# Side-chain replacements in a minibinder against an Entamoeba N-acetyltransferase

The target was the putative N-acetyltransferase separation anxiety from Entamoeba.

Target sequence: MLNIGIHFIDEVRRVNCNVLPVMYSDIFYNKIKKEDSIVIKRGIIGMKEKDKYILMTLAVYTKFQGKGYGSKLVECFIQKVKEKGIRKIEVQVQIDNKNAIEFYTKFGFRKIKIIPRAYPRLPHPNGYLYELIINTK

Starting binder: SLDMGPAADLLEGQPGPFVIFFQYRFRRVKPLADKNPELRKQYEEAVKNAKTAMEVMDFMILAIDKYE

All structures and effects on binding were computed, and none was tested by experiment.

## Step 1: aspartate 58 and isoleucine 61 to tryptophan

In binder helix 4, Asp58 hydrogen-bonded to target Ser25, and Ile61 touched target Lys31. Both rested against target Ile27.

Judged against the starting design, the pair diminished predicted binding and was dropped. The variant could not be placed reliably, perhaps because two bulky rings crowded this surface.

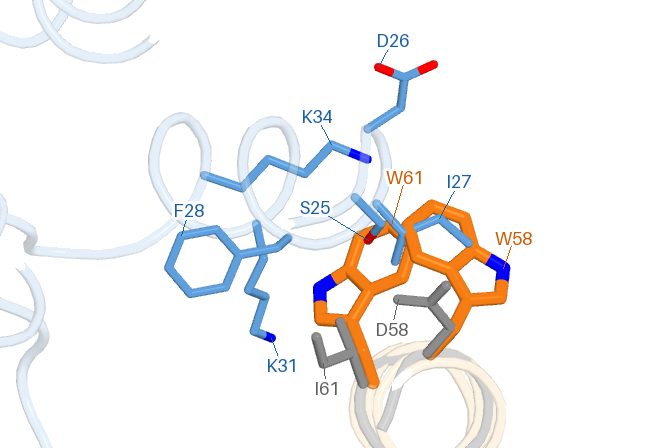
Both tryptophan replacements, overlaid on the earlier pose near target Ser25, Ile27 and Lys31, with old side chains gray, new ones orange and target residues blue. Throughout, dashed lines are the polar contacts of just the one model drawn; the text counts only contacts that most of the models share.

## Step 2: arginine 25 to phenylalanine

Arg25, in binder helix 2, formed a salt bridge with target Glu49.

After the replacement, predicted affinity was much higher, and Phe25 was kept. The binder shifted, setting the ring against target Phe28 and Lys31 and gaining a backbone hydrogen bond from its Phe18 to target Tyr24. A neutral ring plausibly suited this aromatic and positively charged patch better than arginine did.

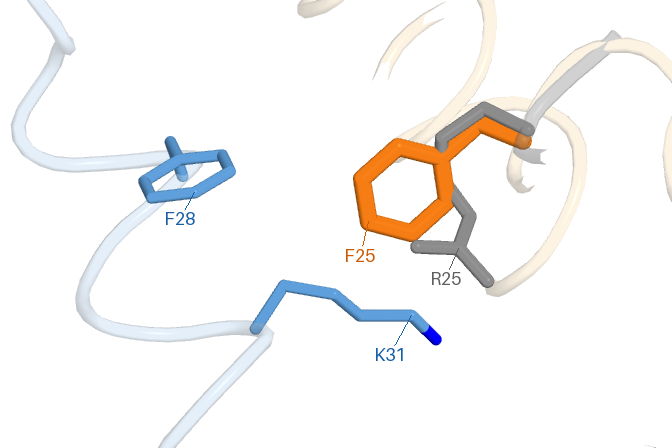
Arginine 25 to phenylalanine beside target Phe28 and Lys31, with the old binder overlaid on the new pose.

## Step 3: alanine 8 to leucine, proline 17 to serine, phenylalanine 21 to isoleucine

Ala8, in binder helix 1, touched target Pro120. In helix 2, Pro17 met target Thr57, and Phe21 reached target Phe28, Ile32, Ile45, Met47 and Met56.

The predicted consequence for complex formation was a gain, and all three were carried forward. Leu8 and Ser17 only grazed the target, while Ile21 lay against target Tyr24, Phe28 and Met56. Binder Glu12 gained a salt bridge to target Arg121. Compact isoleucine may have seated the helix better, but its contribution was not isolated.

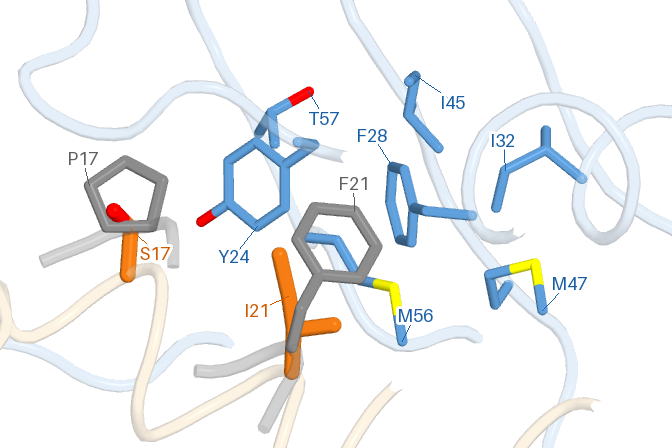
Phenylalanine 21 to isoleucine and proline 17 to serine, near target Tyr24, Phe28 and Met56.

## Step 4: glycine 13 to aspartate

Gly13 sat in a binder loop without lasting target contact.

In models of the complex, the variant bound about as favorably as the best design so far, and it was not kept. Asp13 also found no partner, which probably explains the indifference, although binder Phe18 lost its backbone hydrogen bond.

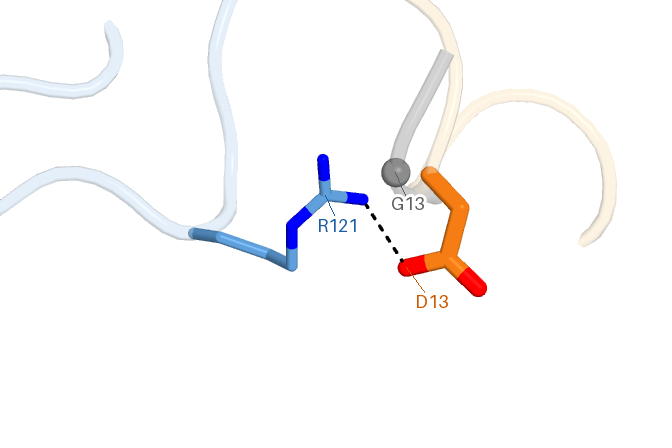
Glycine 13 to aspartate, shown with target Arg121.

## Step 5: phenylalanine 25 to histidine

Binder Phe25 leaned on target Phe28 and Lys31.

Binding after the replacement was predicted to be essentially unchanged, and Phe25 stayed. His25 made no persistent contact, so the gain in step 2 may have owed more to removing arginine than to phenylalanine's packing.

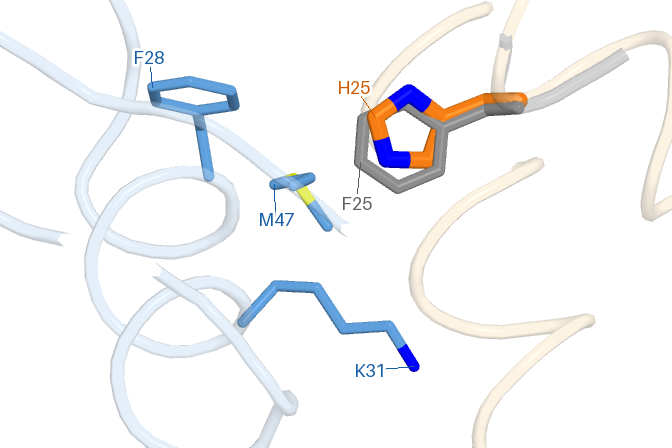
Phenylalanine 25 to histidine, near target Phe28, Lys31 and Met47.

## Step 6: tyrosine 24 to arginine, isoleucines 61 and 64 to glutamate

Binder Tyr24, in helix 2, touched target Met47, Glu49 and Met56 and hydrogen-bonded to the target's Lys48 backbone. Binder Ile61 covered target Ile27, Phe28 and Lys31, and binder Ile64 brushed that lysine.

Judged against the best design so far, the set greatly diminished predicted binding and was discarded. No dependable pose emerged. Placing charges against largely nonpolar surfaces was a likely cost, since charged groups resist losing their water.

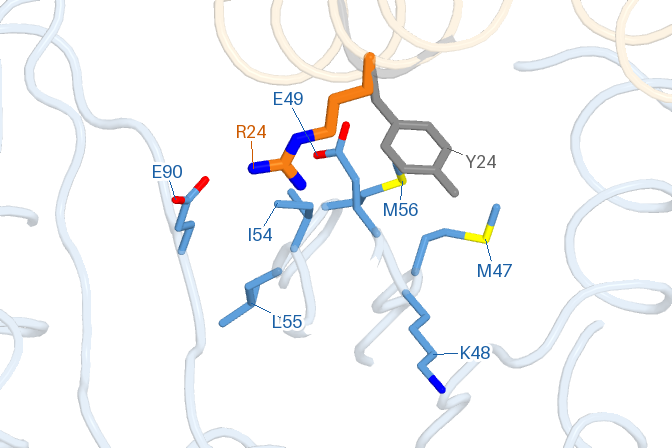
Tyrosine 24 to arginine, overlaid on the earlier pose near target Met47, Glu49 and Met56.

## Step 7: serine 17 to asparagine, isoleucine 21 to phenylalanine, alanine 53 to proline

Binder Ser17 skimmed target Tyr24 and Met56, while Ile21 contacted both, plus target Phe28. Ala53, in binder helix 4, had no steady partner.

After these replacements, computed affinity was lower, and none was kept. Yet Asn17 hydrogen-bonded to target Tyr24, and Phe21 reached target Ile45 and Met47, while Pro53 stayed clear. The added contacts did not explain the loss.

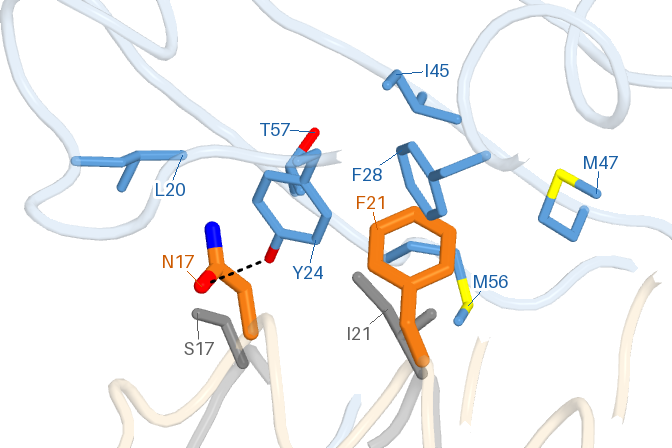
Isoleucine 21 to phenylalanine and serine 17 to asparagine, near target Tyr24, Phe28 and Thr57.

## Step 8: serine 17 to threonine, phenylalanine 18 to tyrosine, leucine 62 to lysine

Beside the lightly engaged Ser17, binder Phe18 rested on target Val22 and Tyr24. Leu62, in helix 4, touched target Ile27.

The modeled consequence was a large loss of binding, and the set was dropped. Each side chain kept its neighbors, but Tyr18 lacked the backbone hydrogen bond to target Tyr24. Losing that bond had been tolerated in step 4, so added polarity at binder position 18 or 62 seems a likelier cause.

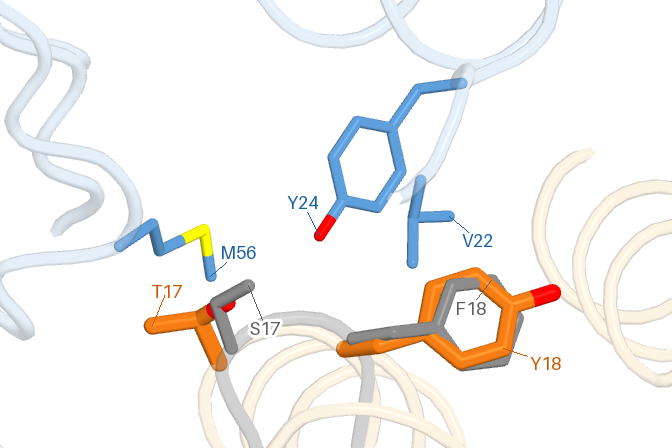
Phenylalanine 18 to tyrosine and serine 17 to threonine, near target Val22, Tyr24 and Met56.

## Step 9: tyrosine 24 to histidine, lysine 30 to alanine

Binder Tyr24 lay against target Met47, Glu49 and Met56, bonding to the Lys48 backbone. Lys30, further along binder helix 2, made no lasting contact.

In the modeled complex, the variant bound more favorably than the best design so far, and both replacements were kept. His24 retained the packing partners, added target Ile54 and hydrogen-bonded to target Glu49 instead. Ala30 remained uninvolved. The smaller polar ring may have suited this mixed surface, though neither replacement was tested alone.

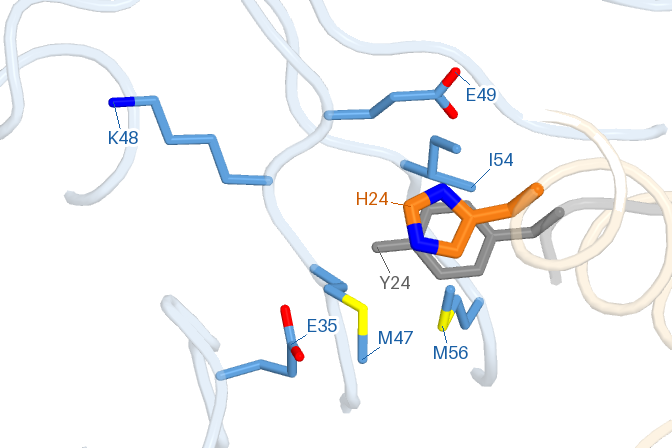
Tyrosine 24 to histidine, among target Met47, Glu49, Ile54 and Met56.

## Step 10: serine 17 to methionine, methionine 54 to arginine

Binder Ser17 now made a backbone hydrogen bond to target Gln92. Met54, in helix 4, covered target Tyr24 and Ser25.

Expected binding afterward was about the same, and neither was adopted. Met17 reached target Leu20, Thr57 and Leu58, while Arg54 bonded to the backbone of target Met23. Gained and surrendered interactions may have balanced.

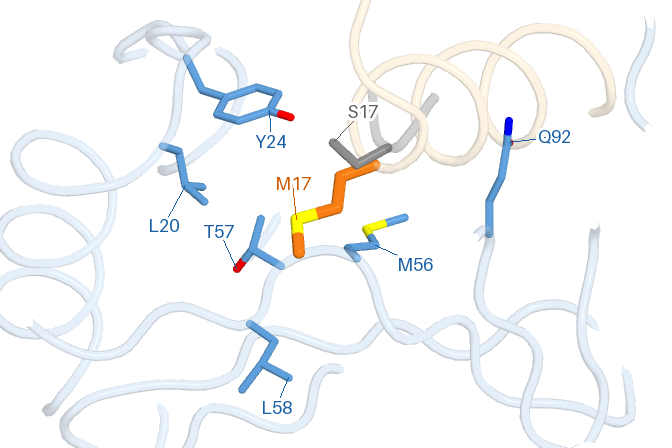
Serine 17 to methionine, near target Leu20, Thr57, Leu58 and Gln92.

## Step 11: aspartate 58 to arginine

Binder Asp58 hydrogen-bonded to target Ser25 and touched target Ile27.

Judged against the best design so far, arginine sharply diminished predicted binding and was rejected. Arg58 touched target Ser25 without the hydrogen bond, the binder shifted, and its Met54 lost contact with that serine. The site apparently favored a short hydrogen-bond acceptor, consistent with step 1.

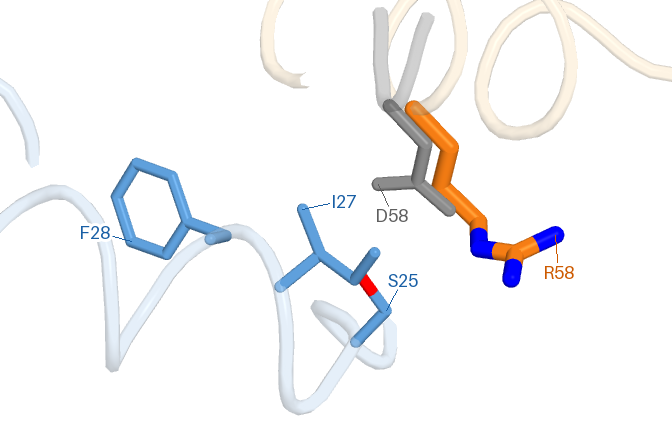
Aspartate 58 to arginine, beside target Ser25, Ile27 and Phe28.

## Step 12: isoleucine 21 to phenylalanine, histidine 24 to tyrosine, glutamine 42 to glutamate

Binder Ile21 met target Tyr24, Phe28 and Met56, and binder His24 bonded to target Glu49. Gln42, in helix 3, had no stable target contact.

After these replacements, predicted affinity was lower, and they were set aside. Phe21 reached target Ile32 and Ile45, the tyrosine bonded to the target's Lys48 backbone, and Glu42 stayed free. Undoing parts of two earlier gains probably mattered more than the new charge.

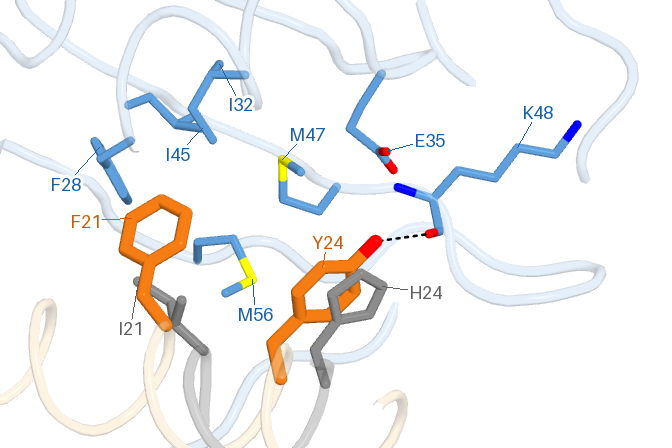
Isoleucine 21 to phenylalanine and histidine 24 to tyrosine, near target Phe28, Met47 and Lys48.

## Step 13: glycine 16 to phenylalanine

Gly16, early in binder helix 2, lightly touched target Gln92 and Gln94.

The computed consequence for complex formation was a loss, so glycine remained. Phe16 contacted target Gln92, Val93, Gln94, Tyr119 and Gly127, with a backbone hydrogen bond to that tyrosine. These contacts left the loss unexplained, though covering polar glutamines may have been costly.

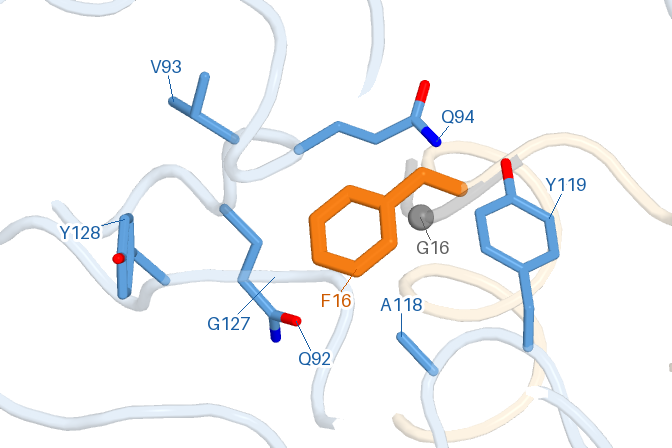
Glycine 16 to phenylalanine, near target Gln92, Gln94 and Tyr119.

## Step 14: isoleucine 20 to threonine, isoleucine 21 to phenylalanine, methionine 54 to glutamine

Binder Ile20 rested on target Ile54 and Gln92, Ile21 on target Tyr24, Phe28 and Met56, and Met54 on target Tyr24 and Ser25.

In models, this variant bound far less favorably than the best design so far and was dropped. Thr20 met target Met56, Phe21 spread across more target residues, and Gln54 added a hydrogen bond to target Ser25. Making two nonpolar side chains polar may have compounded any cost of Phe21.

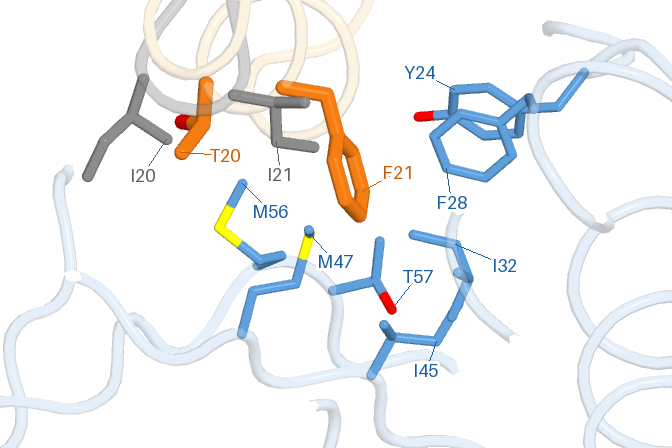
Isoleucine 21 to phenylalanine and isoleucine 20 to threonine, near target Tyr24, Phe28 and Met56.

## Step 15: isoleucine 21 to leucine, arginine 28 to tyrosine

Binder Ile21 occupied the same hydrophobic patch. Arg28, also in helix 2, formed a salt bridge with target Glu35, close to the like charge of target Lys31.

Predicted binding after the pair was greatly reduced, and neither was kept. Leu21 retained isoleucine's partners, but Tyr28 bonded to target Glu49. The binder shifted, and its His24 lost packing against target Met47 and Glu49. The missing salt bridge or leucine's different branching could have unsettled the helix.

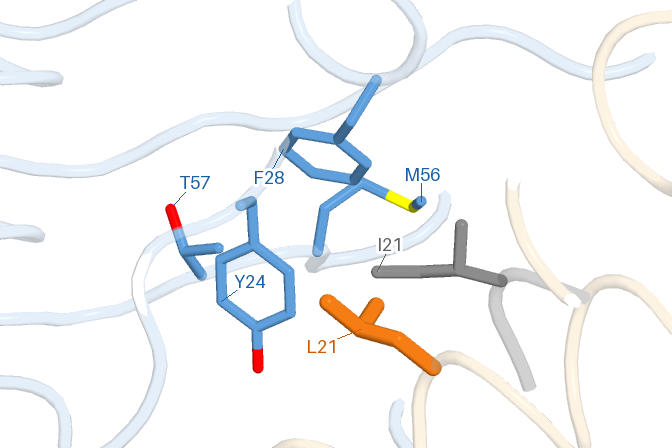
Isoleucine 21 to leucine, beside target Tyr24, Phe28 and Met56.

## Step 16: glutamine 23 to valine

Gln23, in binder helix 2, only grazed target Ile115.

Judged against the best design so far, valine diminished modeled binding and was not retained. Val23 had no lasting contact. So small a contact change explains little, but valine's low helix propensity may have contributed.

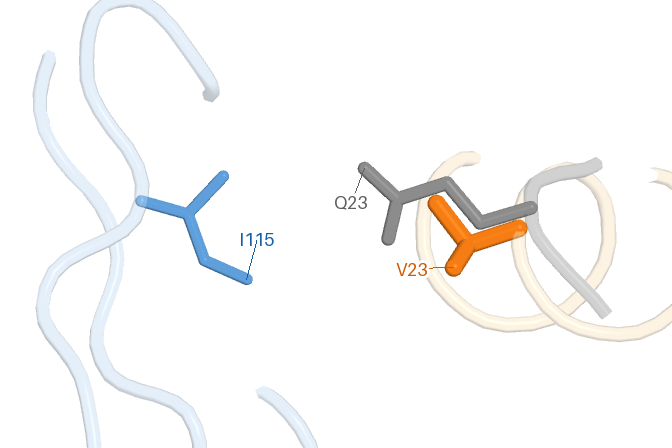
Glutamine 23 to valine, near target Ile115.

## Step 17: glycine 16 to proline, isoleucine 21 to leucine, leucine 62 to isoleucine

Binder Gly16 skimmed target Gln92 and Gln94, Ile21 met target Tyr24, Phe28 and Met56, and Leu62 touched target Ile27.

After these replacements, predicted affinity was much lower, and all were discarded. Pro16 pressed on target Gln94, while the others kept their partners. Contacts offered no clear cause, although Leu21 had now appeared in two large losses, suggesting that shape mattered there.

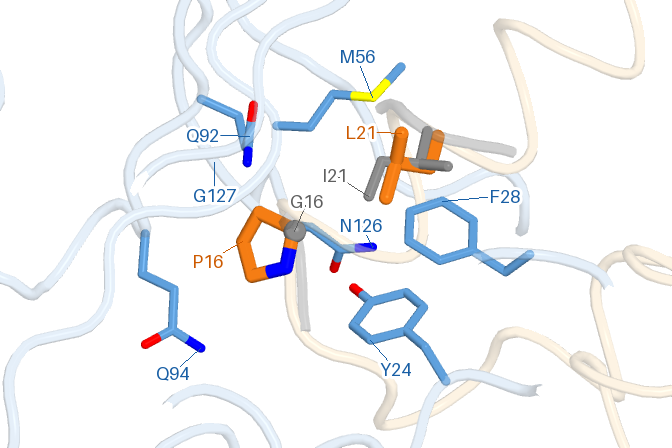
Isoleucine 21 to leucine and glycine 16 to proline, near target Phe28, Met56 and Gln94.

## The resulting design

The best design overall came from step 9: SLDMGPALDLLEGQPGSFVIIFQHFFRRVAPLADKNPELRKQYEEAVKNAKTAMEVMDFMILAIDKYE

It carried Leu8, Ser17, Ile21, His24, Phe25 and Ala30, and was predicted to bind far better than the start, with a confidently modeled interface.

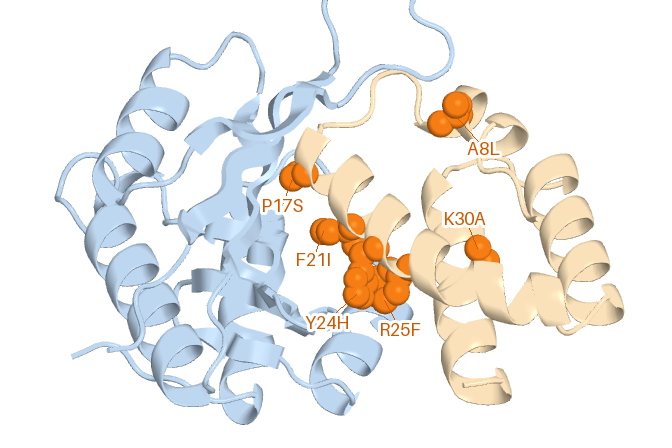
The whole final complex, with the target pale blue, the binder pale orange and side chains differing from the start as orange spheres.

## What this target wants from a binder

The predictions favored a largely nonpolar face on binder helix 2: Phe18 against target Val22 and Tyr24, Ile20 against target Ile54, and Ile21 against target Tyr24, Phe28 and Met56. Every variant replacing Ile21 with phenylalanine or leucine fared worse, though always alongside other changes. Further along, the models favored a neutral ring at binder position 25, with His24 bonding to target Glu49 and Arg28 pairing with target Glu35.

On binder helix 4, they favored the short, acidic Asp58 at target Ser25 and nonpolar Ile61 and Leu62 over target Ile27. Binder Asp65, never varied, paired with target Lys31 and Lys34.

The predictions disfavored arginine at binder positions 25 and 58, phenylalanine at 16, valine at 23, and most combinations that made packing residues polar. Additional contacts alone were a poor guide to better predicted binding.